Designing a nanobody against a PepSY domain-containing protein

The target is a PepSY domain-containing protein from Cyanophyceae.

Target sequence: MDLIRQFSYFLVGIVLMEMTFTAAIARGNDRDVTPQEQQRIVQTLNAMGCRSFDDAEYDIDKRRFEIDDAVCADGREYEIYLNSDYQVIKKEPED

Starting nanobody, numbered sequentially along the chain: QVQLVESGGGLVQPGRSLRLSCAASGYIFIFYKRAWYRQAPGKQRELVASIGWDGSTKYADSVKGRFTISRDNGKNTVYLQMNSLKPEDTAVYYCNVGKSRYWGQGTQVTVSS

Computed backbone of the complex, before any changes:
Amino acid sequence: MDLIRQFSYFLVGIVLMEMTFTAAIARGNDRDVTPQEQQRIVQTLNAMGCRSFDDAEYDIDKRRFEIDDAVCADGREYEIYLNSDYQVIKKEPED
Amino acid sequence: QVQLVESGGGLVQPGRSLRLSCAASGYIFIFYKRAWYRQAPGKQRELVASIGWDGSTKYADSVKGRFTISRDNGKNTVYLQMNSLKPEDTAVYYCNVGKSRYWGQGTQVTVSS
């Protein structure tokens, strides 16, 4: 009984801490990408068939790169998100 | 900290040419799309031309065949060659990078007889 209750309070505490932590991180704080980061982003985008973008920033709170209006091989624009290892985590059409 | 400085505007007769320059400082934009916009009195700002990191270009229909955008990454500079100018090209021309984040102060182009 007490061990199960303590485990339940622990799980609730973890969920609350994660939600609080996520909310604080989600306030957003973007920085410009460095020249070295630009080169790595372009390597990933070139491999995807993309040839330009309007902007690239690093979202410090979400720990990901955000690439706006990337023009890719189909001639369409996309929002592209990369993790800190420059792997594509999301690609959304702008249409 | 980031600055974009346009130059090369002026008053010219129809049919003549101008070359605009936009030098960027405070950040390296080698892999960014660079663009020229223009705004005539009483009108909305419109895209004129853009150029991607691979040299790919896009032009407004009204300037195709007459205007050429180019870039010199060694100078962090973008150019707009404007040939066969018409009175309808009269506007303040702005260079842009970073979507809506960075704009130059603008350079006036006036095409009038």
């Amino acid at each position: 009984m007490d061990l199960i209750r303590q485990f339940s309070y622990f799980l609730v505490g973890i969920v609350l801490m994660e939600m609080t932590f996520t909310a604080a991180i989600a306030r957003g704080n973007d920085r410009d990408v460095t020249p070295q980061e630009q080169q790595r982003i372009v390597q990933t985008l070139n491999a995807m068939g993309c040839r330009s973008f309007d902007d690239a920033e690093y979202d410090i709170d979400k720990r990901r790169f955000e690439i706006d209006d990337a023009v890719c091989a189909d001639g369409r624009e996309y929002e592209i998100y990369l993790n800190s290892d420059y792997q594509v985590i999301k690609k959304e059409p702008e249409d | 900290q980031v600055q974009l400085v346009e130059s090369g505007g002026g008053l010219v007769q129809p049919g003549r040419s101008l070359r605009l320059s936009c030098a960027a400082s405070g950040y390296i934009f080698i892999f960014y799309k660079r663009a020229w916009y223009r705004q005539a009195p009483g009108k909305q700002r419109e895209l004129v031309a853009s150029i991607g990191w691979d040299g790919s270009t896009k032009y407004a229909d009204s300037v195709k065949g007459r205007f050429t955008i180019s870039r010199d990454n060694g100078k962090n500079t973008v150019y707009l060659q404007m040939n066969s100018l018409k009175p309808e090209d009269t506007a303040v021309y702005y260079c842009n990078v970073g979507k809506s984040r960075y704009w130059g102060q603008g350079t006036q182009v006036t095409v009038s007889s």

All structures and binding effects here are computed, not measured, and may be mistaken.

1. What do I28V, I30L, F31R and G98L do to the starting nanobody? They are predicted to be harmful, so the starting design remains the parent sequence. Binder Phe31 rests against target Gln38, Gln39 and Val42, a patch that may not suit a charged arginine. The variant has no reliable pose in which to check this.

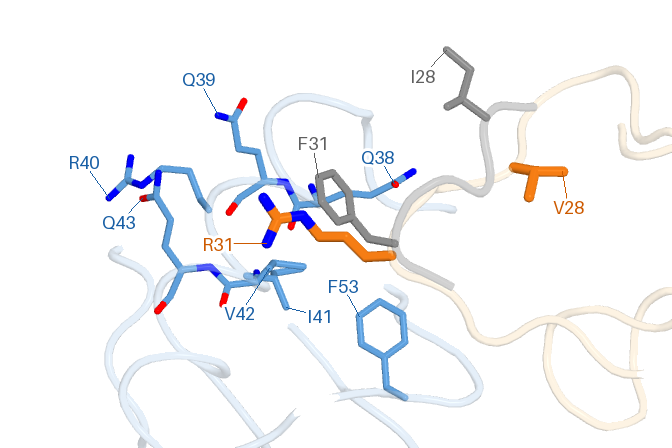
F31R and I28V overlaid on the parent pose near target Gln38, Gln39 and Val42, with old side chains gray, new ones orange and target residues blue. Here and below, any dashes link polar atoms that lie close in one sampled model; only those that persist from model to model count as bonds in the text.

2. How does the binder fare with G52S and D54E? It is less likely to bind, by the model, and its placement is uncertain. Binder Gly52 and Asp54 both lie in CDR2 beside target Arg51, but their modest contacts do not explain the loss.

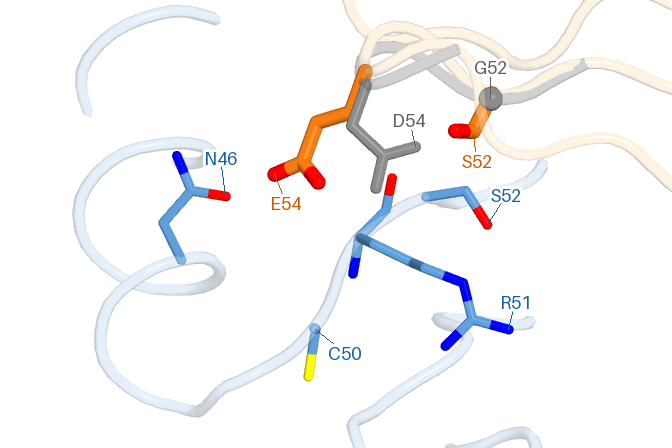
D54E and G52S overlaid on the parent pose near target Arg51 and Ser52.

3. What about I28L, F31D, D54N and S56Y? This set is predicted to be harmful, and no dependable pose emerges. One possible cost is putting aspartate where binder Phe31 covers target Val42, since burying a charge against a nonpolar side chain is unfavorable.

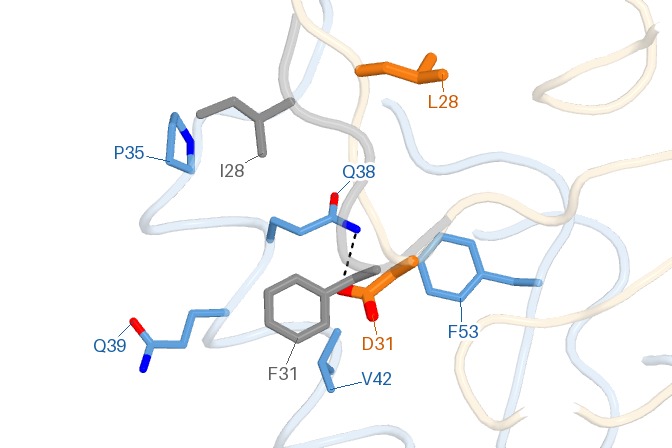
F31D and I28L beside target Gln38, Gln39 and Val42.

4. What follows from Y27L, D54S, G98F and K99T? Binding becomes less likely, by the model, which cannot settle on a pose. Threonine cannot keep binder Lys99's salt bridge to target Asp69, and phenylalanine at binder position 98 may crowd target Asp54 and Asp55.

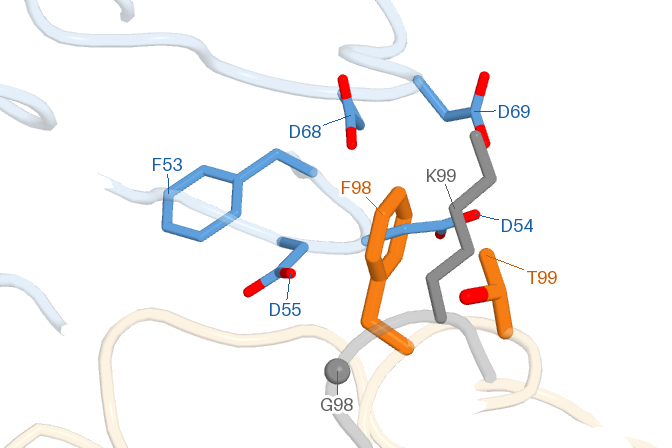
K99T and G98F overlaid on the parent pose near target Asp54, Asp55 and Asp69.

5. What happens when Y32M and W53L replace two aromatic residues? The prediction is a harmful change, with no trustworthy pose. Binder Tyr32 lies against target Gln38, Phe53 and Asp55, while binder Trp53 spans target helix and strand residues, including Val42 and Phe53. The smaller replacements may cover these surfaces poorly.

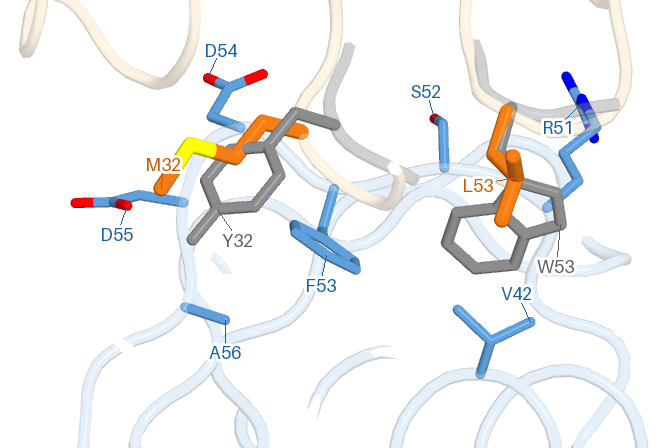
W53L and Y32M overlaid on the parent pose near target Val42, Phe53 and Asp55.

6. How do Y27L and S56W compare with the parent sequence? They are predicted to be harmless but no help, and are not kept. Binder Leu27 still touches target Asp32 but loses the tyrosine's hydrogen bonds to target Val33 and Gln38, while binder Trp56 settles against target Arg51. The changes may offset each other, or both may matter little.

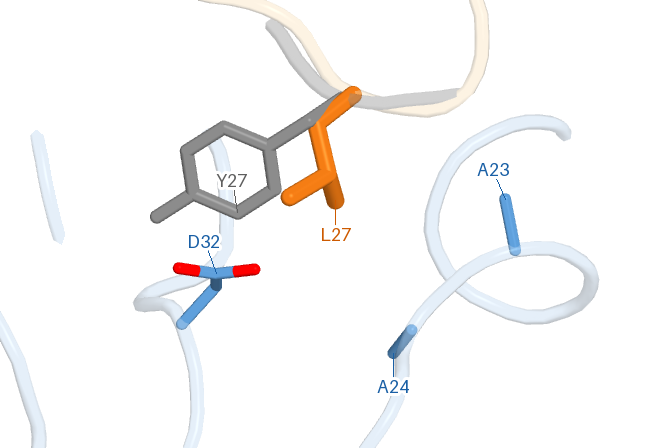
Y27L near target Ala23, Ala24 and Asp32, with the old binder overlaid on the new pose.

7. What comes of F31Y, G52Y, W53S and G98A? The variant is far more likely to bind, by the model, and becomes the parent sequence. Binder Ser53 trades the tryptophan's broad packing for hydrogen bonds to target Ser52 and the backbone of target Arg51. Binder Tyr52 now meets target Ser52 and Val71, binder Tyr31 reaches target Phe53, and binder Ala98 fits against target Asp55. Moving the bulk within CDR2 may let it sit closer to the target strand, though no single substitution can be credited.

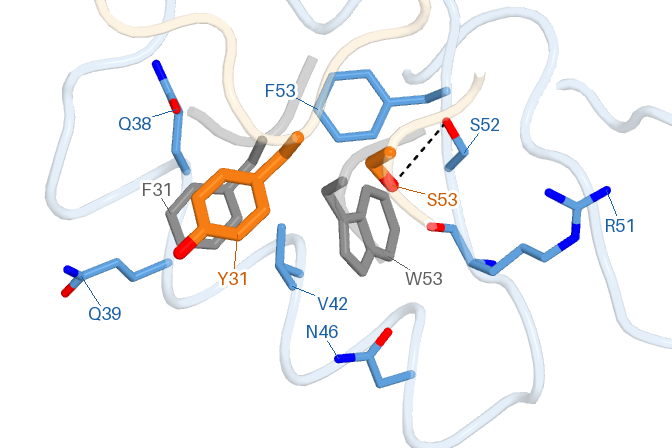
W53S and F31Y beside target Val42, Arg51, Ser52 and Phe53.

8. Where do Y27N, Y31M, Y52I and S56G take this new parent sequence? They are predicted to be very harmful, leaving the pose unresolved. The binder gives up the Tyr31 ring against target Val42 and Phe53 and the Tyr52 ring against target Val71, so hydrophobic character alone may not be enough there.

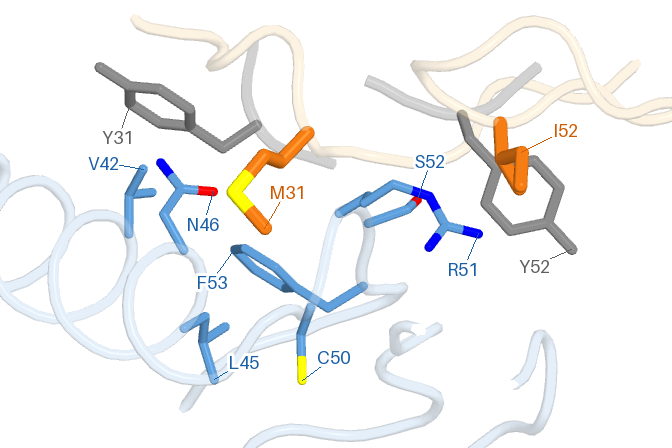
Y31M and Y52I beside target Val42, Ser52 and Phe53.

9. What is the effect of I30N with R101K? By the model, binding is much less likely. Binder Lys101 keeps the salt bridges to target Asp32, Asp55 and Glu57, and binder position 30 has no stable contact before or after. However, binder Tyr27 and Ile28 lose hydrogen bonds to target Val33 and Gln38, respectively, suggesting that I30N rearranges CDR1.

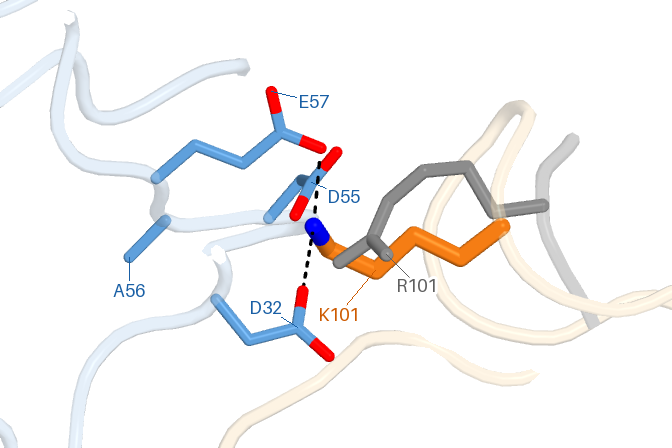
R101K beside target Asp32, Asp55 and Glu57.

10. How does a variant carrying Y32N, Y52F, A98I and R101F do? It is far less likely to bind, by the model, and cannot be placed reliably. Phenylalanine cannot replace binder Arg101's salt bridges to target Asp32, Asp55 and Glu57. Removing the binder's Tyr32 ring from target Phe53 may add to the cost.

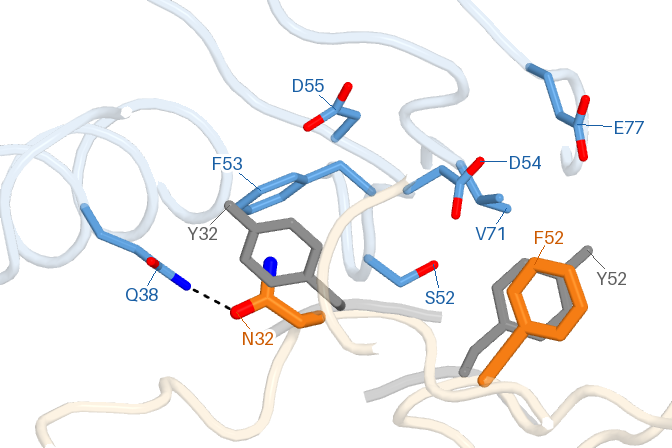
Y32N and Y52F beside target Ser52, Phe53, Asp55 and Val71.

11. What if R101K is paired with S56N? The pair is predicted to be helpful and joins the parent sequence. Binder Lys101 retains the salt bridges, while binder Asn56 drops a hydrogen bond to target Arg51. Elsewhere, binder Tyr31 gains a backbone-to-backbone hydrogen bond with target Phe53, which may outweigh that loss. Because R101K is tolerated here, I30N is the likelier problem in variant 9.

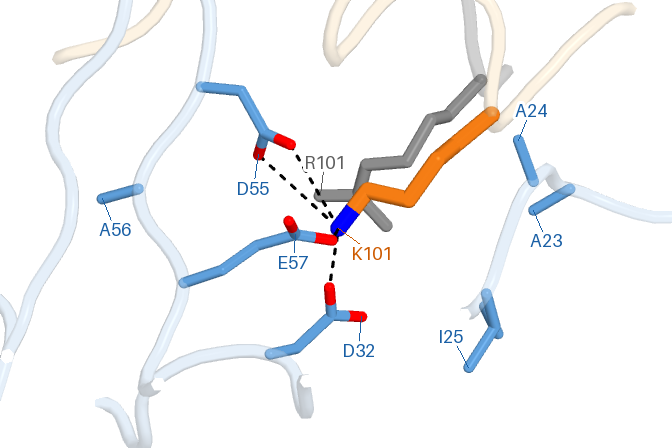
R101K with target Asp32, Asp55, Ala56 and Glu57.

12. What do Y31N and K58R bring? They are predicted to be strongly harmful. Binder Arg58 preserves the salt bridge to target Glu77. Binder Asn31 still touches target Val42 and Phe53 but loses the backbone hydrogen bond to the latter, so the ring may help hold CDR1 against the target strand.

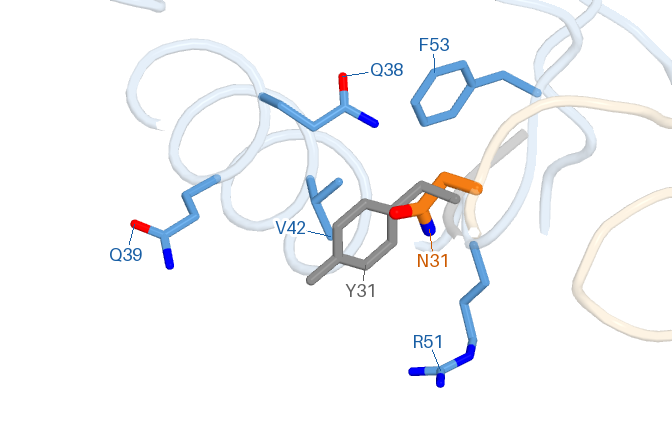
Y31N beside target Val42, Arg51 and Phe53.

13. How does the binder respond to Y27F, R34M, D54V and N56I? It becomes much more likely to bind, by the model, and all four substitutions are carried forward. Binder Val54 nestles against target Arg51, Ser52 and Val71, where aspartate made only glancing contact, and binder Ile28 gains packing against target Gln38 and Val42. Binder Phe27 gives up the tyrosine's hydrogen bonds, Ile56 only brushes the target, and Met34 makes no lasting contact. Better nonpolar packing is a plausible reason for the combined gain.

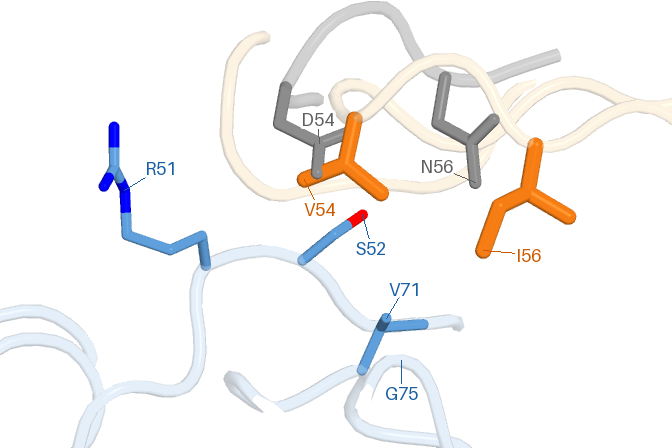
D54V and N56I beside target Arg51, Ser52, Val71 and Gly75.

14. What results from I30H, Y32R, Y52H and S53R? The set is predicted to be very harmful and yields no convincing pose. In the parent sequence, binder Tyr52 hydrogen-bonds to target Glu77 and the Asp69 backbone, which histidine may be too short to reach. Arginine may also be too large for the space binder Ser53 occupies.

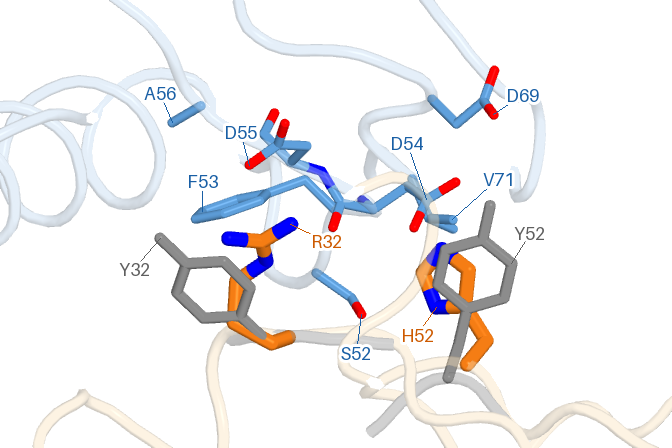
Y52H and Y32R overlaid on the parent pose near target Phe53, Asp69 and Val71.

15. And F27L together with Y32M? The model makes binding far less likely. Binder Met32 still contacts target Phe53 but loses the tyrosine's packing and hydrogen bond with target Gln38, and other binder residues lose packing too. Since binder Phe27 only grazes the target, Y32M is the more probable cause.

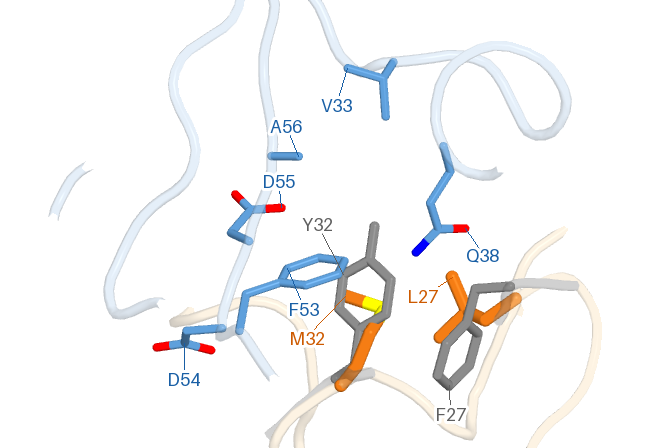
Y32M and F27L beside target Val33, Gln38 and Phe53.

16. What changes with I30S, Y31F, V54D and A98G? Their predicted effect is harmful. Binder Phe31 packs more widely than tyrosine but lacks its hydrogen bond to target Asn46. Binder Asp54 and Gly98 make only faint contact, and binder Ser53 loses its hydrogen bonds to target Ser52. Broader packing at one position apparently does not offset these losses.

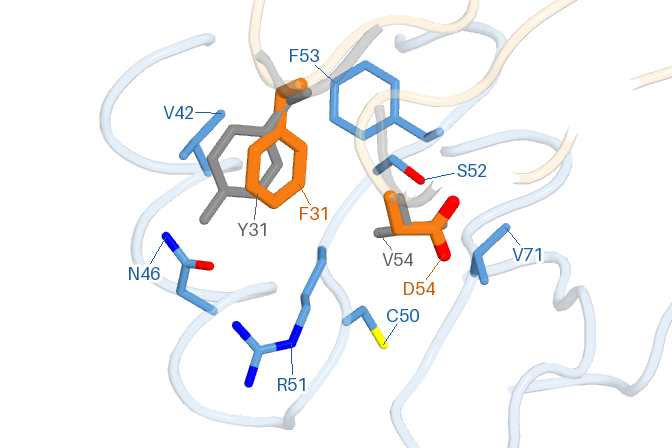
Y31F and V54D beside target Val42, Asn46, Ser52 and Val71.

17. What happens with two asparagines, Y32N and S53N? This variant is much less likely to bind, by the model. Binder Asn32 gains a hydrogen bond to the backbone of target Asp54 but leaves target Gln38 and Phe53. Binder Asn53 keeps only its backbone hydrogen bond to target Ser52. Either loss could account for the result.

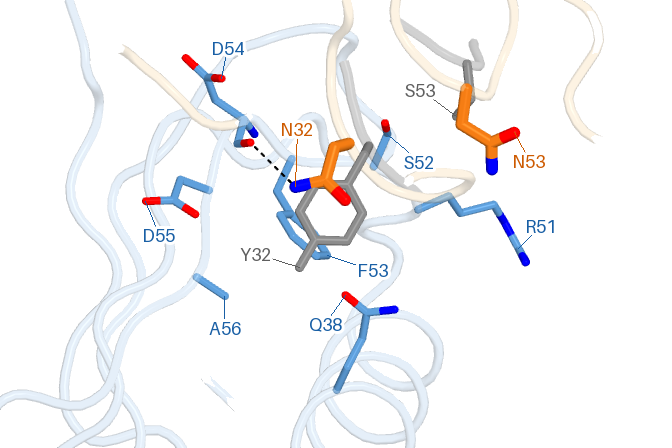
Y32N and S53N beside target Gln38, Ser52, Phe53 and Asp54.

The best design overall is variant 13, which is far more likely to bind than the start, by the model, and has a confidently predicted interface. Relative to the start, it carries Y27F, F31Y, R34M, G52Y, W53S, D54V, S56I, G98A and R101K.

Final sequence: QVQLVESGGGLVQPGRSLRLSCAASGFIFIYYKMAWYRQAPGKQRELVASIYSVGITKYADSVKGRFTISRDNGKNTVYLQMNSLKPEDTAVYYCNVAKSKYWGQGTQVTVSS

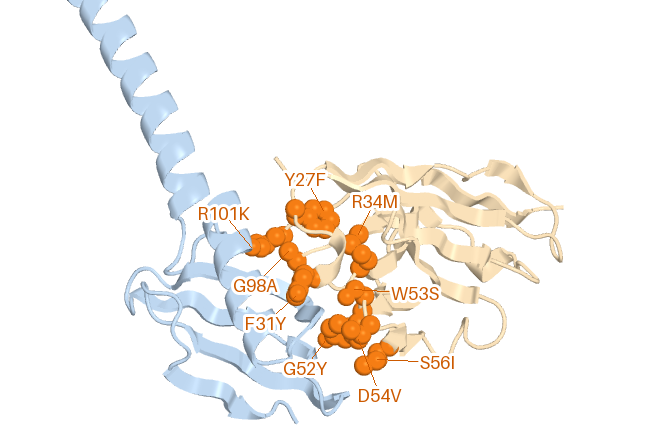
The whole final complex, with the target pale blue, the binder pale orange and side chains that differ from the start as orange spheres.

The predictions favor a binder that lies along the target strand from Arg51 to Asp55. In CDR1, binder Tyr31 and Lys33 pair with the backbone of target Phe53, while binder Ile28, Tyr31 and Tyr32 cover the neighboring target helix around Gln38 and Val42. Tyrosine seems to suit both of its CDR1 positions by combining a ring with a hydrogen-bonding group. In CDR2, the favored pattern is tyrosine at 52, a small hydrogen-bonding serine at 53 and a nonpolar valine at 54. The target's acidic residues call for positive charge: binder Lys33 meets target Asp54, binder Lys99 meets target Asp68, and lysine or arginine at binder position 101 meets target Asp32, Asp55 and Glu57. A compact alanine fits at binder position 98.

The predictions disfavor removing the binder's rings at 31, 32 or 52, placing bulky residues at 98, dropping the positive charge at 99 or 101, and putting polar residues in place of Ile30. Every variant combines substitutions, so each of these preferences remains an inference.